A tryptophan in a loop is the landmark of this site on the flavin reductase like domain-containing protein of an unclassified Selenomonas. The binder set against it is a helical minibinder of 94 residues. All structures and binding outcomes described here come from computation, and none has been measured.

Target: MDIQDFQTHPFTKFDKEWALLTAGVEGDFNSMTISWGGMGTMWNKPVVFLVVRPVRYTYEFMGRHDEITVSFYDDKYKKALGVFGSKSGRDIDKAKEAGLMPKALSAGVTYDEAKETIVCRKLFMQQLDKDSFPELALQFYNGEENPAHYLVIAEVTDIIA

Starting binder: SEKEKLLEEAREEAEKLEEKVKEAEEAGNPGAVKYYNQHYEILKEILAEEEIDLEKVEEFLDDEHSNFFQGGSKEDSEIFGKLYVIFEDYYDLQ

Predicted starting complex, target first:
Amino acid sequence: MDIQDFQTHPFTKFDKEWALLTAGVEGDFNSMTISWGGMGTMWNKPVVFLVVRPVRYTYEFMGRHDEITVSFYDDKYKKALGVFGSKSGRDIDKAKEAGLMPKALSAGVTYDEAKETIVCRKLFMQQLDKDSFPELALQFYNGEENPAHYLVIAEVTDIIA
Amino acid sequence: SEKEKLLEEAREEAEKLEEKVKEAEEAGNPGAVKYYNQHYEILKEILAEEEIDLEKVEEFLDDEHSNFFQGGSKEDSEIFGKLYVIFEDYYDLQ
């Protein structure tokens, strides 16, 4: 799909549909369910804006790979997204338990069941500054279990639908 | 029964949320108290009924802010993900 032809509802895409964030390549990848994010233009490139806490297993894969995909699913797969949210990839094969089939791309990994896959290359990753948080954000950062997210900015290189 | 096992598992997850509320209170973080308690109170209401109200379960599952995937800890995300699967399985047994 031409990236310019992609249409979405920007305030419900992540929040209502959720997504799988997949970092890595065939043979070395991990996915997690996400519900926060954005899309737009930065540095004259089409980009996604994502956040990941450093305590998440997928964060380790983002440290060694620039390949990222963000995949979206029809409602019938919401239970599968629940499985990815319910368990750490360190302990089990989440794709097998969720009943999703990994699909290798030239740049990254998605799943056969994805309705849409945004193929990305990581450009920037920096931890949010705790001292700059507005009061409304403090609910999300209670204690050492809740370290500040890293902001990830990734160039969109393809959209598969 | 399979339904009773699912509900017992859901109660175990709800107890973890109750602990999160207490921890937020001890930390003096009223935003976190509100965040965890609103989810815990909904779960408590669902699980206290003699017959589970599937409409309330559906509302809980559709609540865009209850999922914890990005706003909670890793453990919070696991609590919600488990509850999502538990209630979907419960729903499928109807």

The tryptophan is the target's W18, and the binder's F69, F80 and Y84 rest against it. The binder loop leading into helix 4 runs along target residues 33–36 and R53. Helix 4 lies against the target helix carrying K79, G82 and G85, while helix 2 meets the target's Q139 and F140. Mutations are always in the binder, and each mutant is built on and compared with the parent, the best design up to that point.

## Mutant 1

Y35→W, Q70→Y, F80→L and D89→Y together score far below the parent. No reliable pose emerges, so the new contacts are unknown. The replaced residues provided packing on the target's F140 and W18, a hydrogen bond to its V51 backbone and a salt bridge with its K79. Any of these could matter.

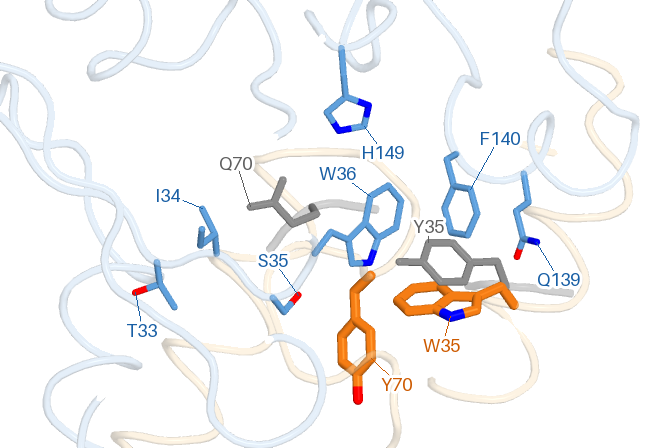
Q70→Y and Y35→W laid onto the parent's pose near target residues 33–36 and F140, with old side chains gray, new ones orange and target residues blue. Dashes in these pictures mark polar contacts in a single prediction; a bond that most other predictions lack is treated as absent in the text.

## Mutant 2

With Y35→R and E78→Q, the design scores above the parent and replaces it. In helix 2, R35 lies against the target's Q139 as well as F140, a span that suits arginine's long side chain. In helix 4, Q78 sheds a charge but keeps the glutamate's contacts with the target's G85 and S86. The binder's H65 also gains hydrogen bonds to the target's D15 and W18. Neither mutation can be credited alone.

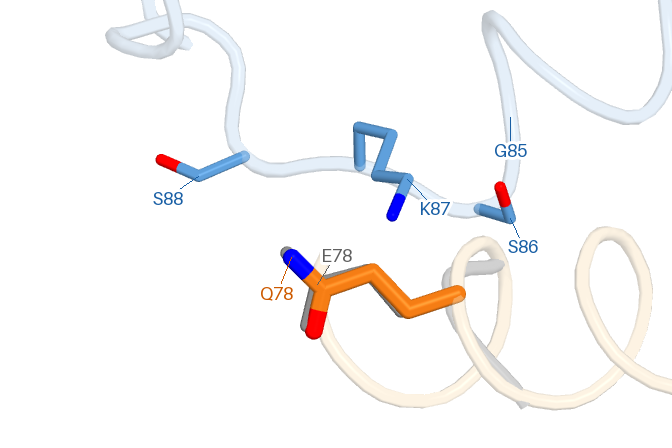
E78→Q beside the target's G85, S86, K87 and S88.

## Mutant 3

N67→S and Q70→S score about level with the parent and are not kept. Loop position 67 only grazes the target's F140 with either residue. S70 gives up glutamine's bond to the target's V51 but hydrogen-bonds to the backbone of S35 and W36, apparently an even trade.

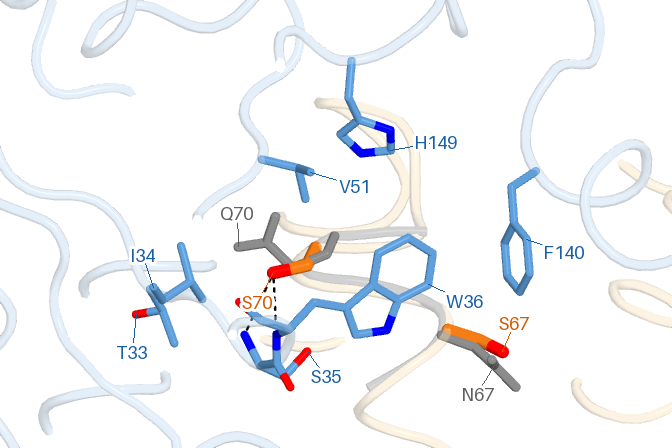
Q70→S and N67→S with the target's S35, W36, V51 and F140.

## Mutant 4

Combining Q70→T with K82→D leaves the score essentially unchanged, and the parent stays. Threonine, another small hydroxyl residue, also bonds to the backbone of the target's S35 and W36. In helix 4, D82 turns packing on the target's S86 into a hydrogen bond, while the binder's Q78 loses its backbone bond to the target's G85.

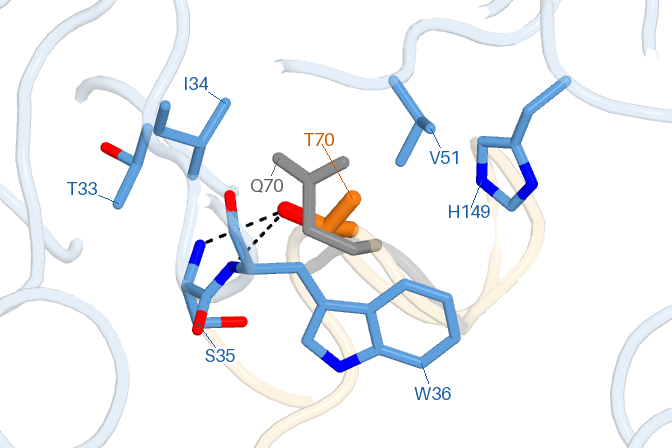
Q70→T near the target's I34, S35 and W36.

## Mutant 5

The mutant with E23→Q, N29→S, A32→R and K74→R scores below the parent and is dropped. R32 gains a salt bridge with the target's E145, and Q23 removes a like charge near it. However, the shorter S29 loses asparagine's hydrogen bonds to the target's L138 and N142, and R74 sets a positive charge near the target's R56 as well as R90. These costs plausibly outweigh the gains.

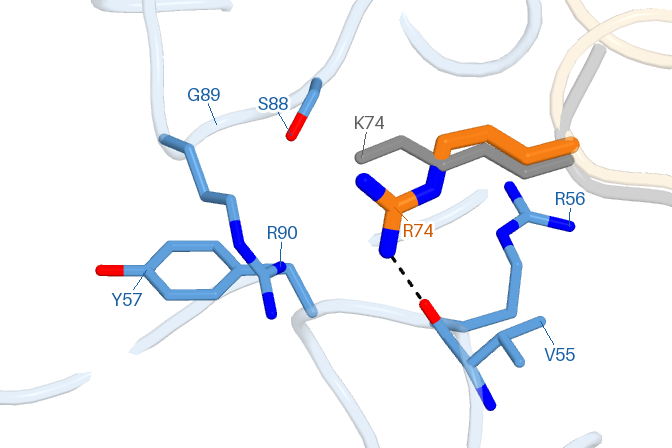
K74→R near the target's R56, S88 and R90.

## Mutant 6

R35→N with S77→Q falls far below the parent. Asparagine seems too short to maintain packing on the target's Q139 and F140. Early in helix 4, Q77 gains a hydrogen bond to the target's R56, but the binder's K74 loses its packing there and F80 leaves the target's W18. The larger side chain may crowd its neighbours.

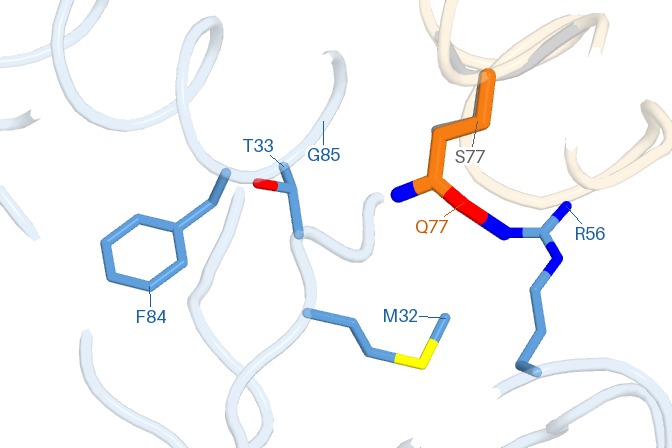
S77→Q with the target's T33, R56 and G85.

## Mutant 7

G31→K, Q70→S, F80→Y and K82→S score on a par with the parent, which is retained. K31 adds packing on the target's E135 and Q139, S70 again bonds to the target backbone, and Y80 keeps an aromatic ring on the target's W18. Possibly offsetting the additions, S82 hardly reaches the target's S86 and the binder's H65 loses its hydrogen bonds.

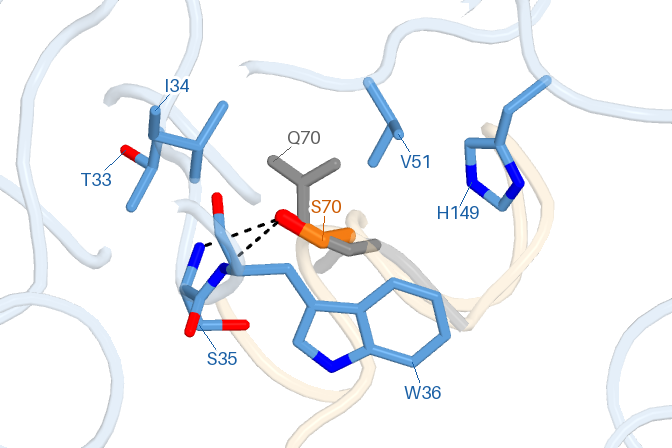
Q70→S beside the target's S35, W36 and H149.

## Mutant 8

Pairing Q70→S with Y84→I lifts the score above the parent's, and both are carried forward. S70 bonds to and packs against the target's S35 and W36. In helix 4, the compact, nonpolar I84 stays on the target's W18 and trades contact with K78 and K79 for G82. Since S70 brought no gain in earlier combinations, the benefit may depend on this pairing.

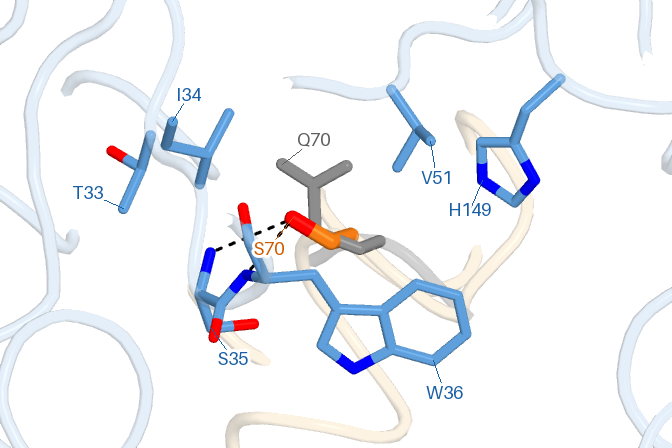
Q70→S against target residues 33–36, V51 and H149.

## Mutant 9

D62→Q and F69→I score much like the parent and are not adopted. Q62, in helix 3, gives up a salt bridge with the target's K16. I69 packs on the same target residues as phenylalanine, W18, T33, I34 and S35, which suggests that this loop position needs hydrophobic bulk more than a ring.

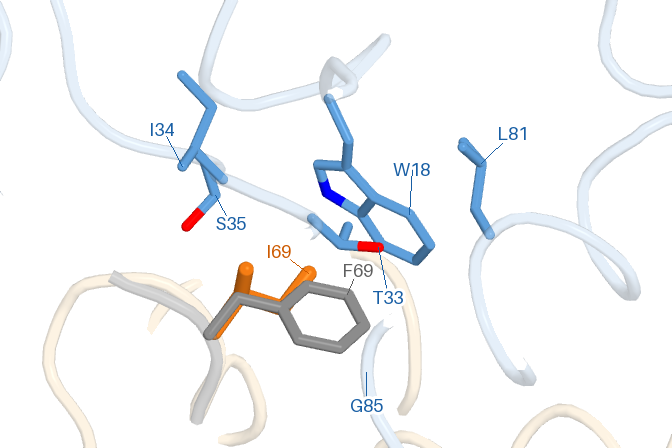
F69→I among the target's W18, T33, I34 and S35.

## Mutant 10

A design carrying R35→Q and S73→E scores below the parent. Q35 still packs on the target's F140 and now bonds to the Q139 backbone. In the loop, E73 bonds to the target's N146 but loses serine's packing on E145. An acid so near that glutamate may be unwelcome, although the contacts do not settle the cause.

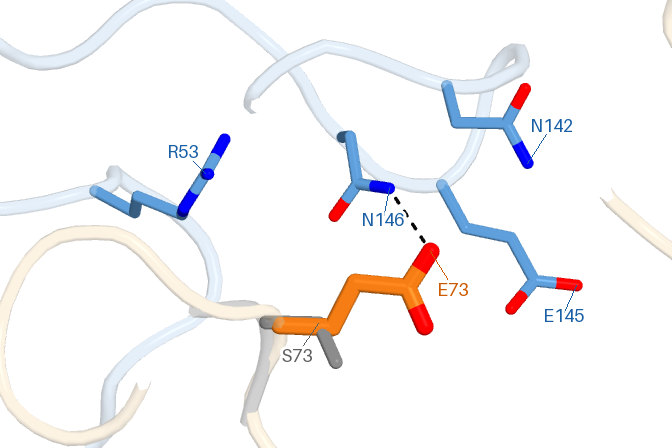
S73→E near the target's E145 and N146.

## Mutant 11

H65→Q, Q78→N, K82→Y and E88→K put the score far below the parent's. Q65 lacks histidine's hydrogen bonds to the target's D15 and W18. The shorter N78 loses the backbone bond to the target's G85, as does the binder's S77, and K88 no longer touches the target's K79, perhaps through repulsion. New packing of Y82 on the target's S86 and K87 does not compensate.

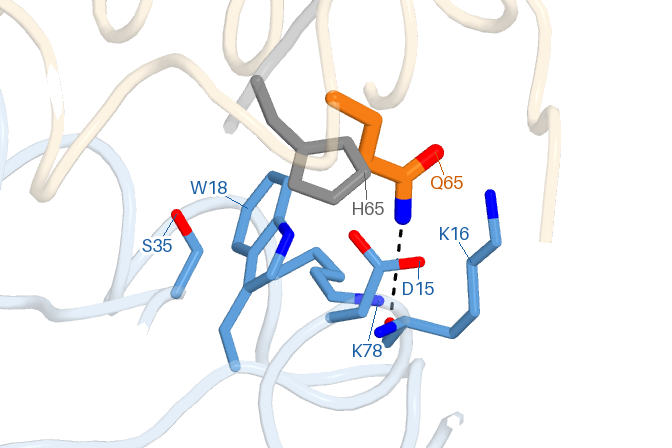
H65→Q near the target's D15, K16 and W18.

## Mutant 12

With E75→V and Q78→L, the mutant scores far below the parent. It has no dependable pose, so contacts cannot explain the drop. Both mutations make polar positions of helix 4 hydrophobic, one near the target's E145 and the other against G85 and S86. Valine's poor fit to helices might contribute.

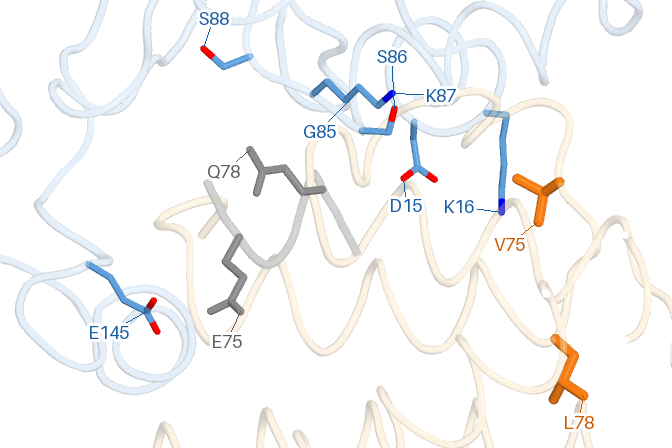
Q78→L and E75→V laid onto the parent's pose, with the target's G85, S86 and E145.

## Mutant 13

S70→V plus G81→F also scores far below the parent. Valine has no hydroxyl, and the hydrogen bonds at position 70 disappear. F81 packs widely on the target, including W18, G82 and G85, but the pose shifts and the binder's F69 loses its hold on the target's W18, T33 and I34. The glycine probably lets helix 4 approach closely.

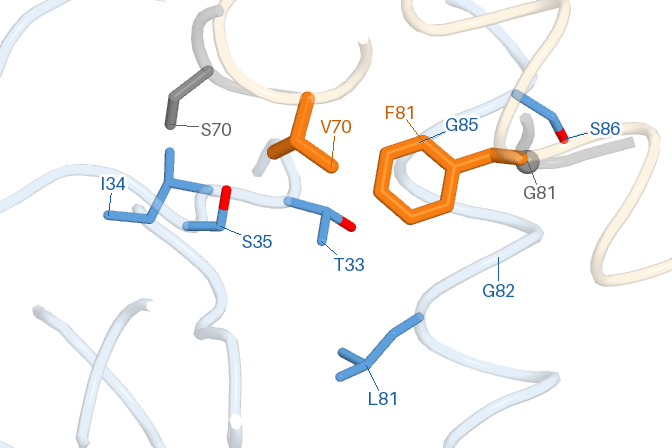
S70→V and G81→F with the target's I34, S35, G82 and G85.

## Mutant 14

The score for G72→E with F80→L lies far below the parent's. E72 keeps the backbone bond to the target's R53 but forms no salt bridge, and it may strain a loop shaped by glycine. L80 loses contact with the target's W18. Both mutants containing L80 fare badly, though neither isolates it.

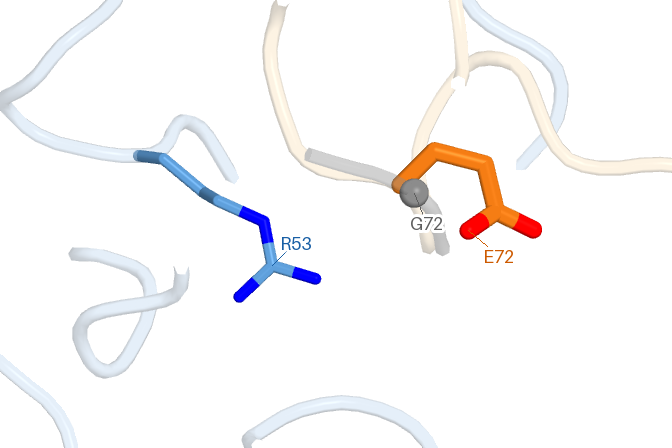
G72→E beside the target's R53.

## Mutant 15

R35→K and I84→Y roughly tie with the parent, which stays. K35 packs on the target's F140 and bonds to the Q139 backbone. The restored Y84 returns to the target's K78 and K79 while still touching W18. Either residue therefore seems workable at 84, which cautions against crediting isoleucine alone for the earlier gain.

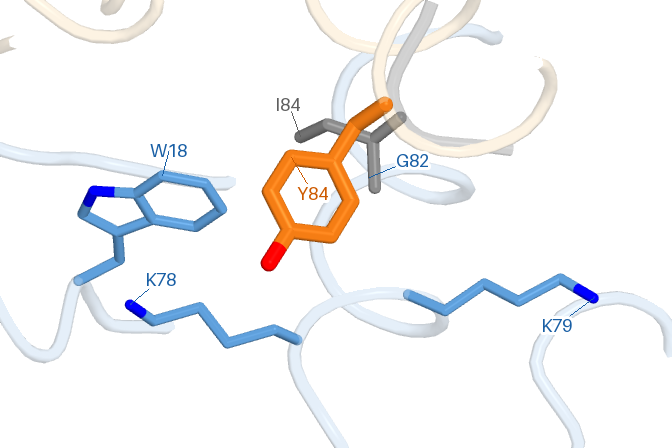
I84→Y with the target's W18, K78, K79 and G82.

## Mutant 16

E23→K, K74→E, E88→S and Y91→E score above the parent, and this mutant takes its place. At the start of helix 4, E74 still packs on the target's R56 but turns a like-charge encounter with R90 into a salt bridge. In helix 1, K23 removes an acid near the target's E145. S88 keeps contact with the target's K79, and position 91 makes no lasting contact either way. Better charge matching is a likely, though unisolated, cause.

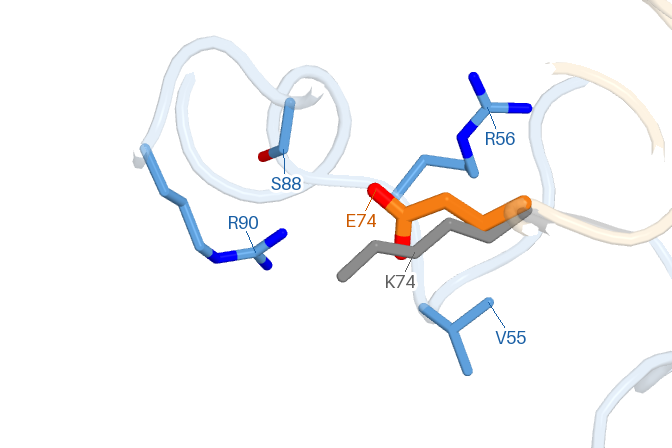
K74→E near the target's R56, S88 and R90.

## Mutant 17

Together, S70→K and G71→V score far below the parent. K70 packs on the target's W18, I34 and S35 but makes none of serine's hydrogen bonds. V71 keeps the backbone bond to the target's R53 and adds packing on W36 and F140, yet the binder's F69 leaves the target's I34. The extra bulk may unseat the loop.

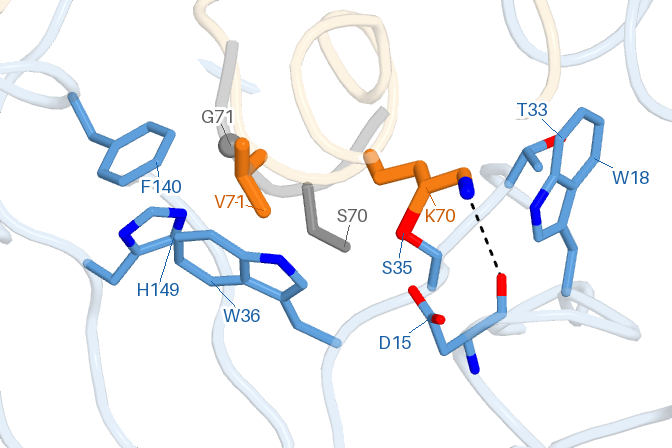
S70→K and G71→V with the target's W18, S35, W36 and F140.

## Mutant 18

N67→Q, S70→R, K82→R and V85→Y end up far below the parent. R70 likewise forfeits the hydrogen bonds and reaches the target's W18, which the binder's F69 no longer touches. Q67 switches its hydrogen bond from the target's S35 to D15. In helix 4, R82 remains marginal and Y85 loses contact with the target's G82.

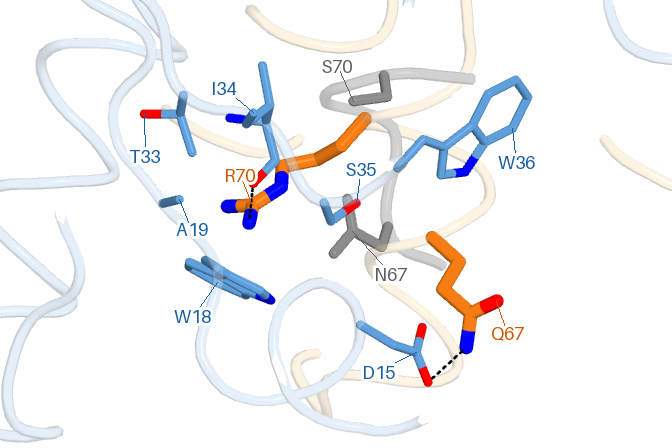
S70→R and N67→Q near the target's D15, W18 and S35.

## The resulting design

Mutant 16 is the best design, scoring far above the start with a confidently predicted interface. It carries E23→K, Y35→R, Q70→S, K74→E, E78→Q, Y84→I, E88→S and Y91→E.

Final binder: SEKEKLLEEAREEAEKLEEKVKKAEEAGNPGAVKRYNQHYEILKEILAEEEIDLEKVEEFLDDEHSNFFSGGSEEDSQIFGKLIVIFSDYEDLQ

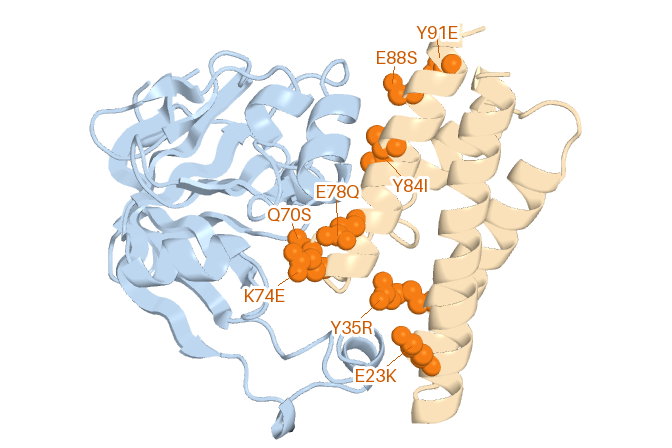
The final complex, with the target pale blue, the binder pale orange and side chains that differ from the start as orange spheres.

Although every mutant combines changes, the predictions favor a consistent pattern. The target's W18 is best covered by a hydrophobic residue at binder position 69, an aromatic at 80, and isoleucine or tyrosine at 84. Position 70 suits an uncharged polar side chain that bonds to the target backbone, such as serine, threonine or glutamine. Higher-scoring designs keep glycines at 71, 72 and 81, serines at 73 and 77, asparagine at 29, glutamine at 78 and arginine or lysine at 35. Acids at 74 and 89 complement the target's R90 and K79.

The predictions disfavor hydrophobic, aromatic or basic residues at 70, leucine at 80, added bulk where the binder's backbone lies close to the target, and new charges that match their neighbours on the target.